# Nanobody loops against a Legionella PAS domain

The starting design is a nanobody that sits with all three binding loops (CDRs) on its target, a PAS domain-containing protein from Legionella pneumophila. Every effect on binding described here, like every structure, is computed rather than measured.

Target: MRDPEISLLDHLPGYIGWKDLNRHYVGANKALLELKGFRHVEELAGKTDEELSPWAIEENKLFQQQDFHVINGEKVATVHFNAKTSEVFLLEKCSLTDQNNQVTGLIYHYHIPARLKQVAVIKSL

Starting design: QVQLVESGGGVVQPGRSLRLSCAASGFTISDYLTGWYRQAPGKQRELVASIMGDLGFTNYADSVKGRFTISRDNSKNTMYLQMNSLKPEDTAVYYCAKRKSSYRDPYDYWGQGTQVTVSS

Backbone model:
Amino acid sequence: MRDPEISLLDHLPGYIGWKDLNRHYVGANKALLELKGFRHVEELAGKTDEELSPWAIEENKLFQQQDFHVINGEKVATVHFNAKTSEVFLLEKCSLTDQNNQVTGLIYHYHIPARLKQVAVIKSL
Amino acid sequence: QVQLVESGGGVVQPGRSLRLSCAASGFTISDYLTGWYRQAPGKQRELVASIMGDLGFTNYADSVKGRFTISRDNSKNTMYLQMNSLKPEDTAVYYCAKRKSSYRDPYDYWGQGTQVTVSS
């Protein structure tokens, strides 16, 4: 039986993943698991982006920088362009905190906002 | 078995420099958020500097920015803290630490600490 709180994330449009302070995956919504070709969270849990997608060298460097900024109290909202599909994606990242407001990791959300479907093409890394 | 061993502490005059070393074993230092913390008598332990990821992104406490530099040598699995322009308020026990991972290693680990004393 799935944790009811995690099941709610499956109802949001887009791809949701979260990591601890070491950038090791802790969880993902169903859409993100399916995008990565996984059936179960255990296939990504404990791994980094660099381990899951070693071929995506420049993208992984960007993610390391973004994750570092988020863990240190910044928020990320960037626009990604997929040249193959001509789709524009919004990527947002926030820190996760415990009940003492100590940062314990980060969560990200990657989706196509309706308002950005008409935005001019922006090339991304 | 995870171990963190600090060295390089000592007694120095204000304005001088020290370099601390943290030799890590039982884990790969670049796989984890690691850093230096310090605790002065009567105060809570505070972050001094941290380093994260393959690319070695660094963060510093405001009180040490521009004076202290964290670095590491991944081939030696060792982290360093270069402390320049030392002040009496830098006097503390300095610890290196490894932060927990939910799935790989669910515990933070701390060294035993090395004393740094800055006195005139």
């Amino acid at each position: 039986m799935r944790d009811p709180e995690i099941s709610l994330l499956d109802h949001l449009p887009g791809y949701i993943g979260w990591k601890d302070l070491n950038r090791h995956y802790v969880g993902a919504n169903k859409a993100l698991l399916e995008l990565k070709g996984f059936r179960h969270v255990e296939e990504l849990a404990g791994k980094t982006d660099e381990e899951l997608s070693p071929w995506a060298i420049e993208e992984n460097k960007l993610f390391q920088q973004q994750d570092f900024h988020v863990i240190n109290g910044e928020k990320v909202a960037t626009v990604h362009f997929n040249a193959k599909t001509s789709e524009v994606f919004l990527l947002e990242k926030c820190s996760l905190t415990d009940q003492n407001n100590q940062v314990t990791g980060l969560i990200y959300h990657y989706h196509i906002p309706a308002r950005l479907k008409q935005v001019a093409v922006i090339k991304s890394l | 078995q995870v171990q963190l061993v600090e060295s390089g502490g000592g007694v120095v005059q204000p304005g001088r420099s020290l370099r601390l070393s943290c030799a890590a074993s039982g884990f790969t230092i670049s796989d984890y958020l690691t850093g230096w913390y310090r605790q002065a008598p009567g105060k809570q332990r505070e972050l001094v500097a941290s380093i994260m990821g393959d690319l070695g992104f660094t963060n510093y406490a405001d009180s040490v920015k521009g004076r202290f530099t964290i670095s590491r040598d991944n081939s030696k699995n060792t982290m360093y803290l270069q402390m320049n322009s030392l002040k009496p308020e830098d006097t503390a026990v300095y610890y290196c630490a490894k932060r927990k991972s939910s799935y790989r290693d669910p515990y933070d680990y701390w060294g035993q600490g090395t004393q740094v004393t800055v006195s005139s």

Numbering is sequential along each chain, without an antibody scheme. CDR1 lies along target L21, N22 and H24. CDR2 covers a helical face running from target K61 to N72, while CDR3 reaches target D20, H24, V26, A45, G46 and E51. Each round makes its swaps in the running best, initially this design.

## The CDR2 and CDR3 contact surfaces

Round 1. What do T58W, S101N and R104Q do together?

Result: Predicted binding is much weaker. Binder T58 only grazes target F68, but binder S101 hydrogen-bonds to target D20 and H24, and binder R104 forms a salt bridge with target E51. Disturbing these polar contacts may be the cost, though the variant cannot be placed reliably.

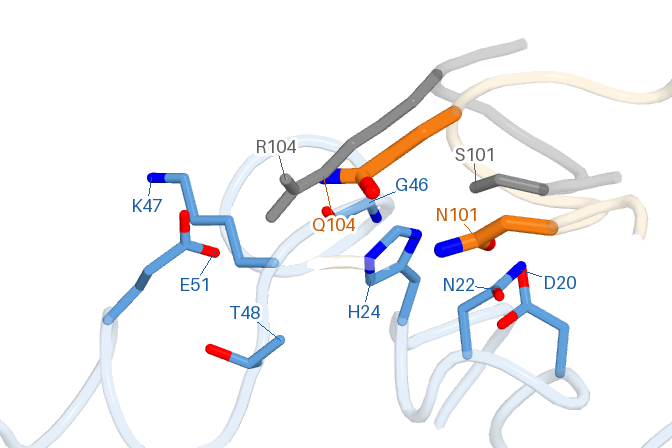
S101N and R104Q laid onto the earlier pose, with old side chains gray, new ones orange, and target residues including D20, H24 and E51 blue. Dashes in these pictures mark polar contacts in a single prediction; the discussion ignores those that don't recur across predictions.

Round 2. How do G53L, F57V and T58I fare?

Result: Modelled binding weakens sharply, and no clear pose emerges. Beforehand, binder F57 rests against target Q64, Q65 and F68, while the other two positions hardly touch. Valine may be too short, or leucine may crowd the glycine's place.

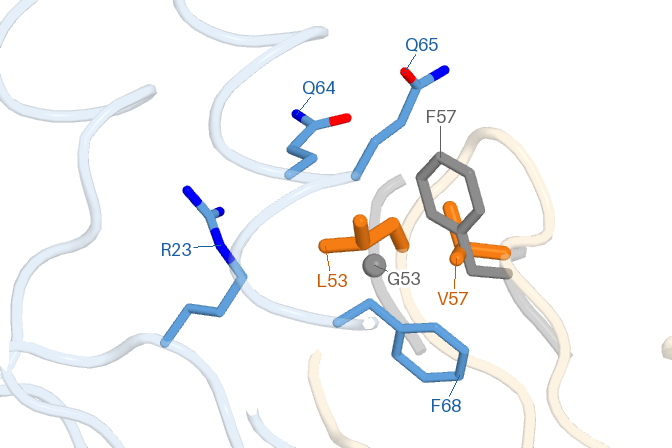
F57V and G53L near target R23, Q64, Q65 and F68.

Round 3. What about T58K alone?

Result: Predicted binding is about the same, so threonine stays. Either side chain merely brushes target F68, suggesting a peripheral position.

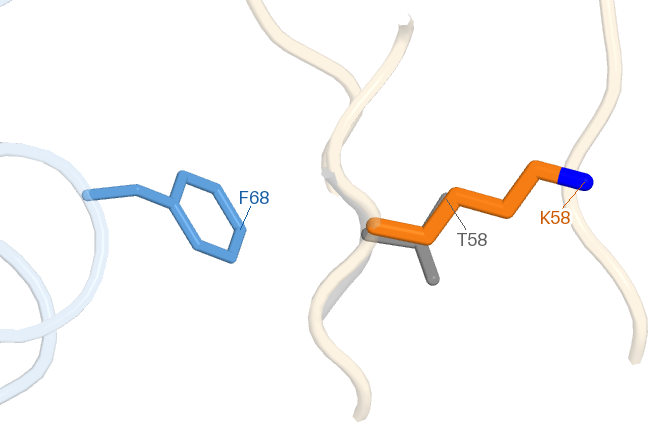
T58K beside target F68.

## CDR1 and CDR3 around target N22 and H24

Round 4. What does D31S do?

Result: Computed binding holds level, and the swap is not kept. Both residues hydrogen-bond to target H24 through the backbone, which needs no particular side chain.

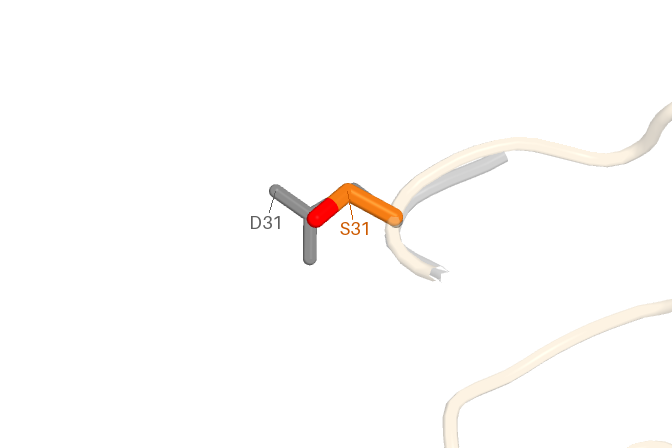
D31S, with no target residue close enough to draw.

Round 5. What follows from S101R with Y103V?

Result: Binding is predicted to be far weaker, with no dependable pose. Arginine may not fit the serine's spot by target D20 and H24, and valine lacks the ring that lies against target V26, A45 and G46.

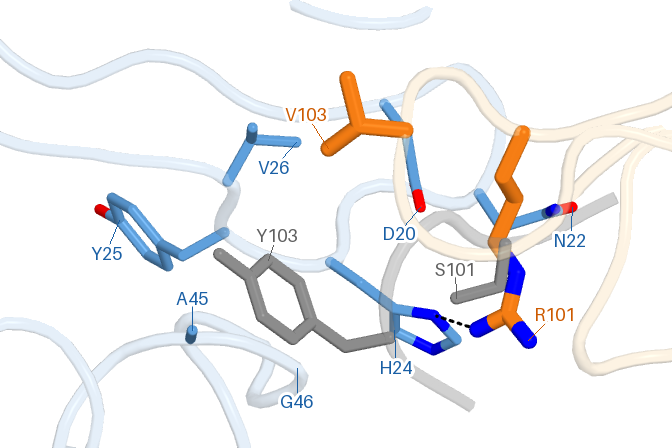
S101R and Y103V near target D20, H24, V26, A45 and G46.

Round 6. How does R99N fare?

Result: Predicted binding is stronger, making this the running best. Arginine's backbone hydrogen bond to target N22 gives way to faint contact with target L21 and N22, while binder D54 gains a hydrogen bond to target Q64. The local contacts do not explain the gain, which may come from the loops settling differently.

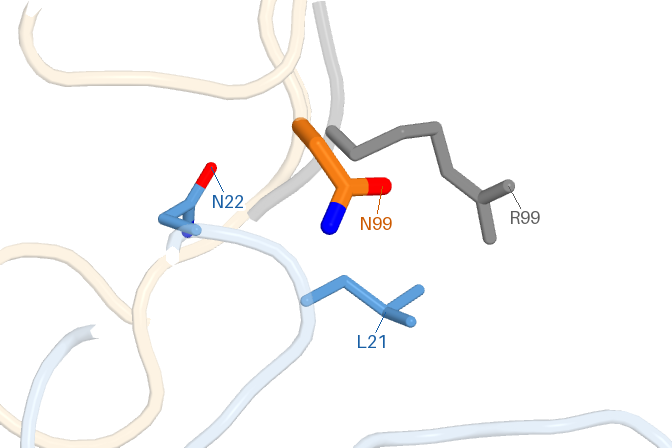
R99N beside target L21 and N22.

Round 7. What does Y103H change?

Result: Predicted binding is essentially unchanged, and tyrosine remains. Tyrosine now lies against target A45 and G46, whereas histidine meets target V26 and A45. Either ring seems to serve.

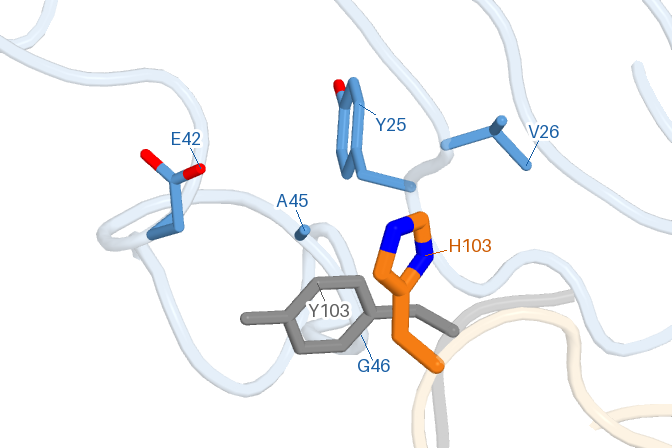
Y103H near target V26, A45 and G46.

Round 8. What happens with T58P and S101P?

Result: Much weaker binding is predicted, and the pose is uncertain. Binder T58 has little contact to lose, but proline cannot reproduce the serine's hydrogen bonds to target D20 and H24. Either proline could also distort the backbone.

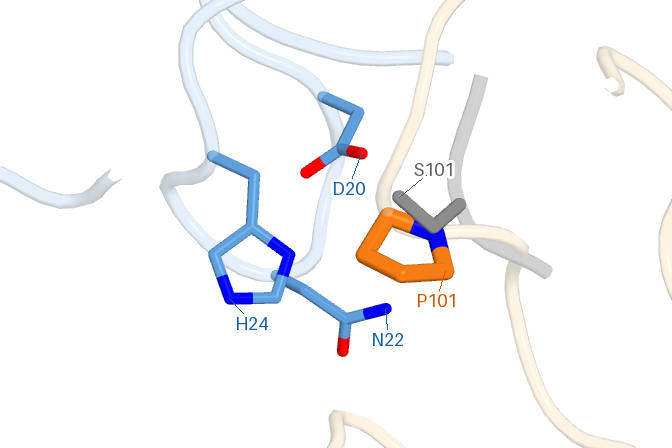
S101P beside target D20, N22 and H24.

## The helical face and its neighbours

Round 9. How do L33F, N59D and S102N fare?

Result: Computed binding is far weaker, leaving no trustworthy pose. The original residues touch target L21 and N22, F68 and N72, and D20, respectively. Added bulk or a new charge against target F68 could be responsible.

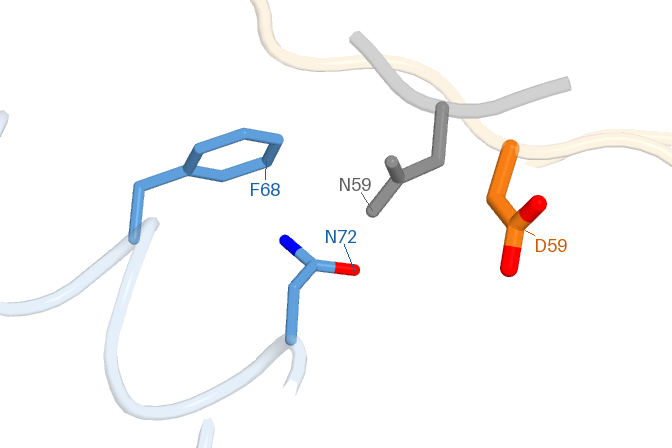
N59D beside target F68 and N72.

Round 10. What about F57R with Y103L?

Result: The pair greatly weakens predicted binding, and its placement is unresolved. It removes the rings lying against target F68 and A45. Charged arginine may suit the helical face poorly, but neither swap is tested alone.

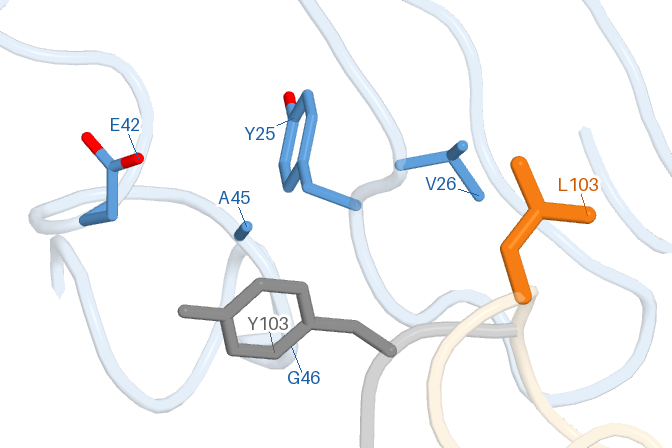
Y103L laid onto the earlier pose, near target V26, A45 and G46.

Round 11. What do D31R, L33V and F57L do?

Result: Modelled binding is stronger, and all three join the running best. Binder R31 keeps the backbone bond to target H24, adding a hydrogen bond to the backbone of target G46 and a salt bridge with target E51. Binder R104 loses those same partners, so one arginine appears to take over from another. Binder V33 gives up packing against target L21, while binder L57 retains phenylalanine's contacts.

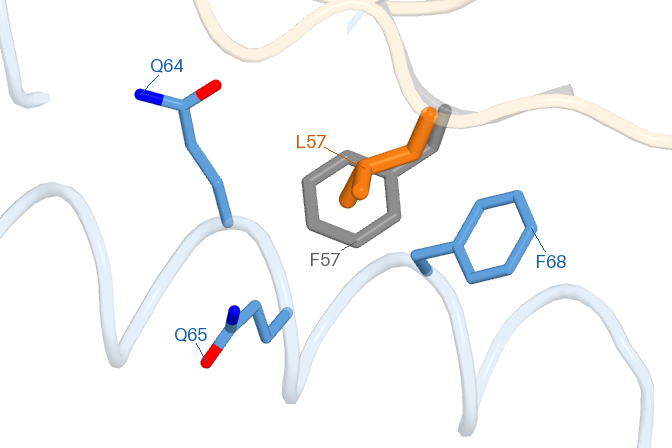
F57L against target Q64, Q65 and F68.

## Around target H24, E50 and E51

Round 12. What if R31D and V33L restore the original CDR1?

Result: Predicted binding is weaker. Packing against target L21 returns, but the salt bridge with target E51 disappears, and binder R104 recovers only its other contacts. Binder R31 and V33 therefore help as a pair, plausibly through that salt bridge.

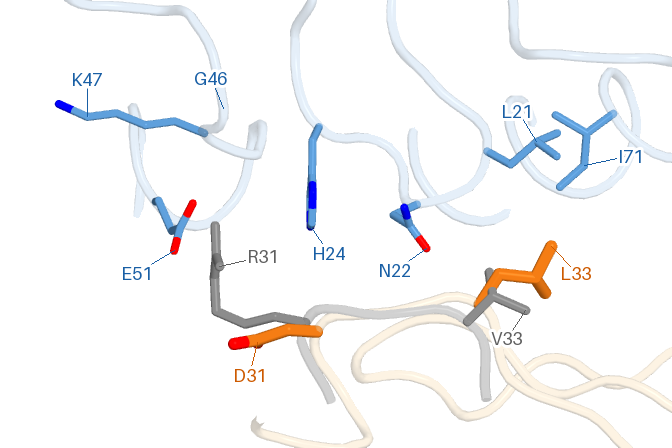
R31D and V33L near target L21, H24, G46 and E51.

Round 13. How do R31N and S101E fare?

Result: Expected binding is much weaker, with no settled pose. Asparagine cannot keep the salt bridge to target E51, and glutamate brings a like charge to where serine bonds with target D20. Either may contribute.

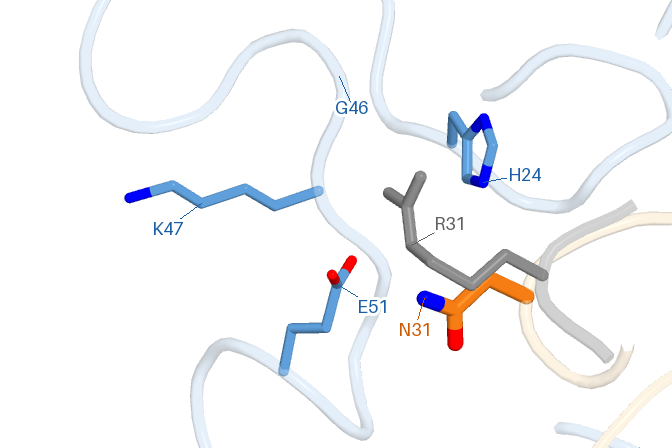
R31N near target H24, G46 and E51.

Round 14. What does S101Y do alone?

Result: It makes predicted binding far weaker. Instead of bonding to target D20 and H24, the residue lies against target L21 and T104. Binder K100 and S102 also lose their backbone bonds to target N22 and D20. The ring probably does not fit the serine's space and forces a rearrangement.

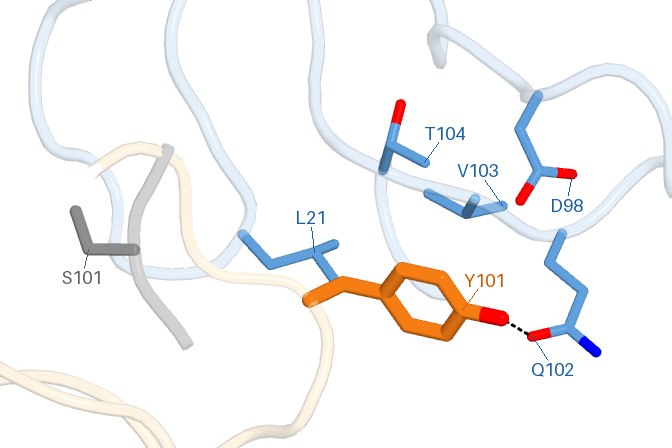
S101Y, with the old binder laid onto the new pose, near target L21 and T104.

Round 15. What comes of D54L?

Result: Binding is computed to be weaker, so aspartate stays. Leucine replaces a like-charge approach to target E50 with packing and keeps the backbone bond to target Q64. These contacts do not explain the loss.

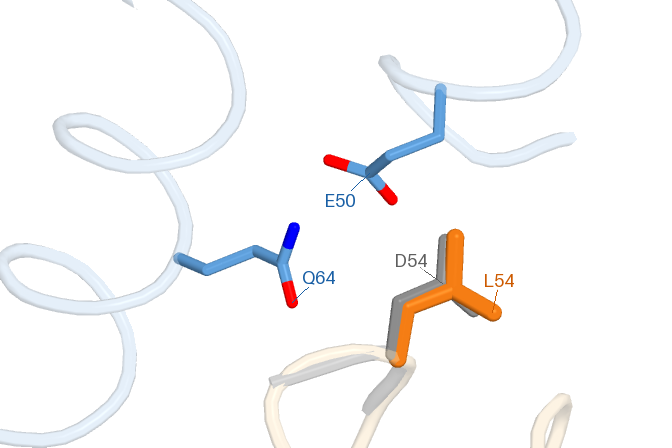
D54L beside target E50 and Q64.

Round 16. What about R31L with N99D?

Result: Predicted binding weakens greatly, and no reliable pose is found. Leucine cannot pair with target E51 as arginine does, and aspartate adds charge where asparagine skims target L21 and N22. Their effects cannot be separated.

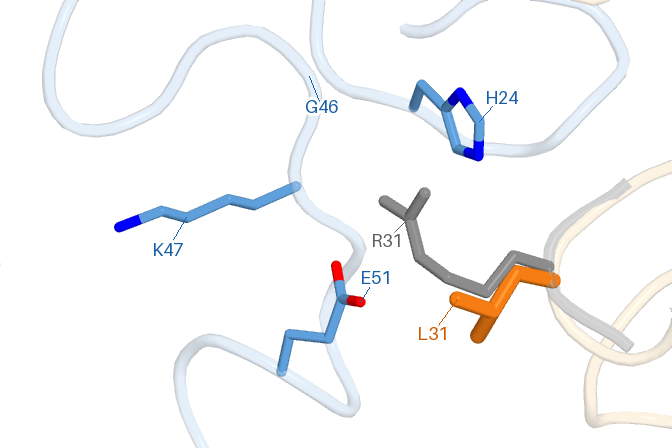
R31L laid onto the earlier pose, near target H24, G46 and E51.

## The patch at target L21, F68 and I71

Round 17. What do V33M and M52F do?

Result: Stronger binding is predicted, and both swaps are kept. Binder M33 holds the backbone bond to target N22 and reaches target L21 and I71. Binder F52 retains contact with target R23 and F68 and adds target D67 and I71. Together they probably fill this largely hydrophobic patch better, although binder S101 loses its hydrogen bond to target D20.

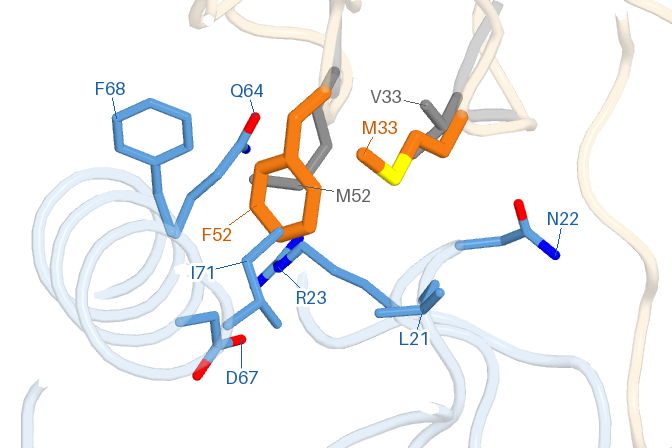
M52F and V33M near target L21, R23, D67, F68 and I71.

## The whole interface

The best design overall carries D31R, L33M, M52F, F57L and R99N. Its predicted binding is much stronger than the starting design's, with moderate confidence in the modelled interface.

Final design: QVQLVESGGGVVQPGRSLRLSCAASGFTISRYMTGWYRQAPGKQRELVASIFGDLGLTNYADSVKGRFTISRDNSKNTMYLQMNSLKPEDTAVYYCAKNKSSYRDPYDYWGQGTQVTVSS

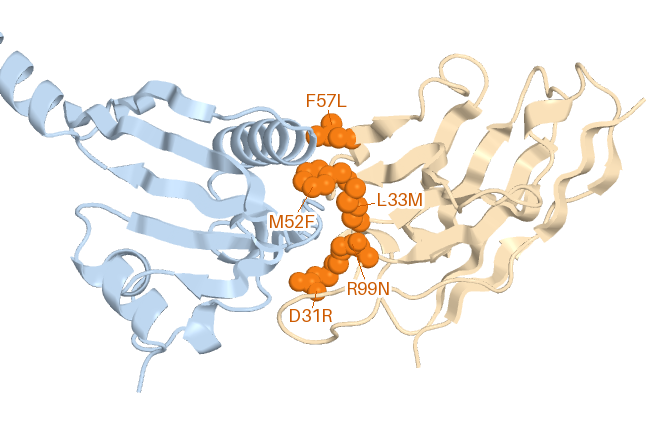
The final complex, with the target pale blue, the binder pale orange and side chains that differ from the start as orange spheres.

What does this target want from a binder? The predictions favor hydrophobic side chains over target L21, F68 and I71: binder M33 and F52, tested as a pair, and leucine or phenylalanine at binder position 57. Binder D54, L55 and N59 border them with hydrogen bonds to target Q64 and N72. The predictions also favor an arginine within reach of target E51, here binder R31. In CDR3, they prefer asparagine to arginine at 99, retain the small serine at 101 and accept tyrosine or histidine at 103.

Swaps to avoid on this evidence are S101Y and D54L. Every other replacement of binder S101 also accompanies much weaker predicted binding, as do valine or arginine at 57 and loss of the ring at 103, though these appear only alongside other swaps.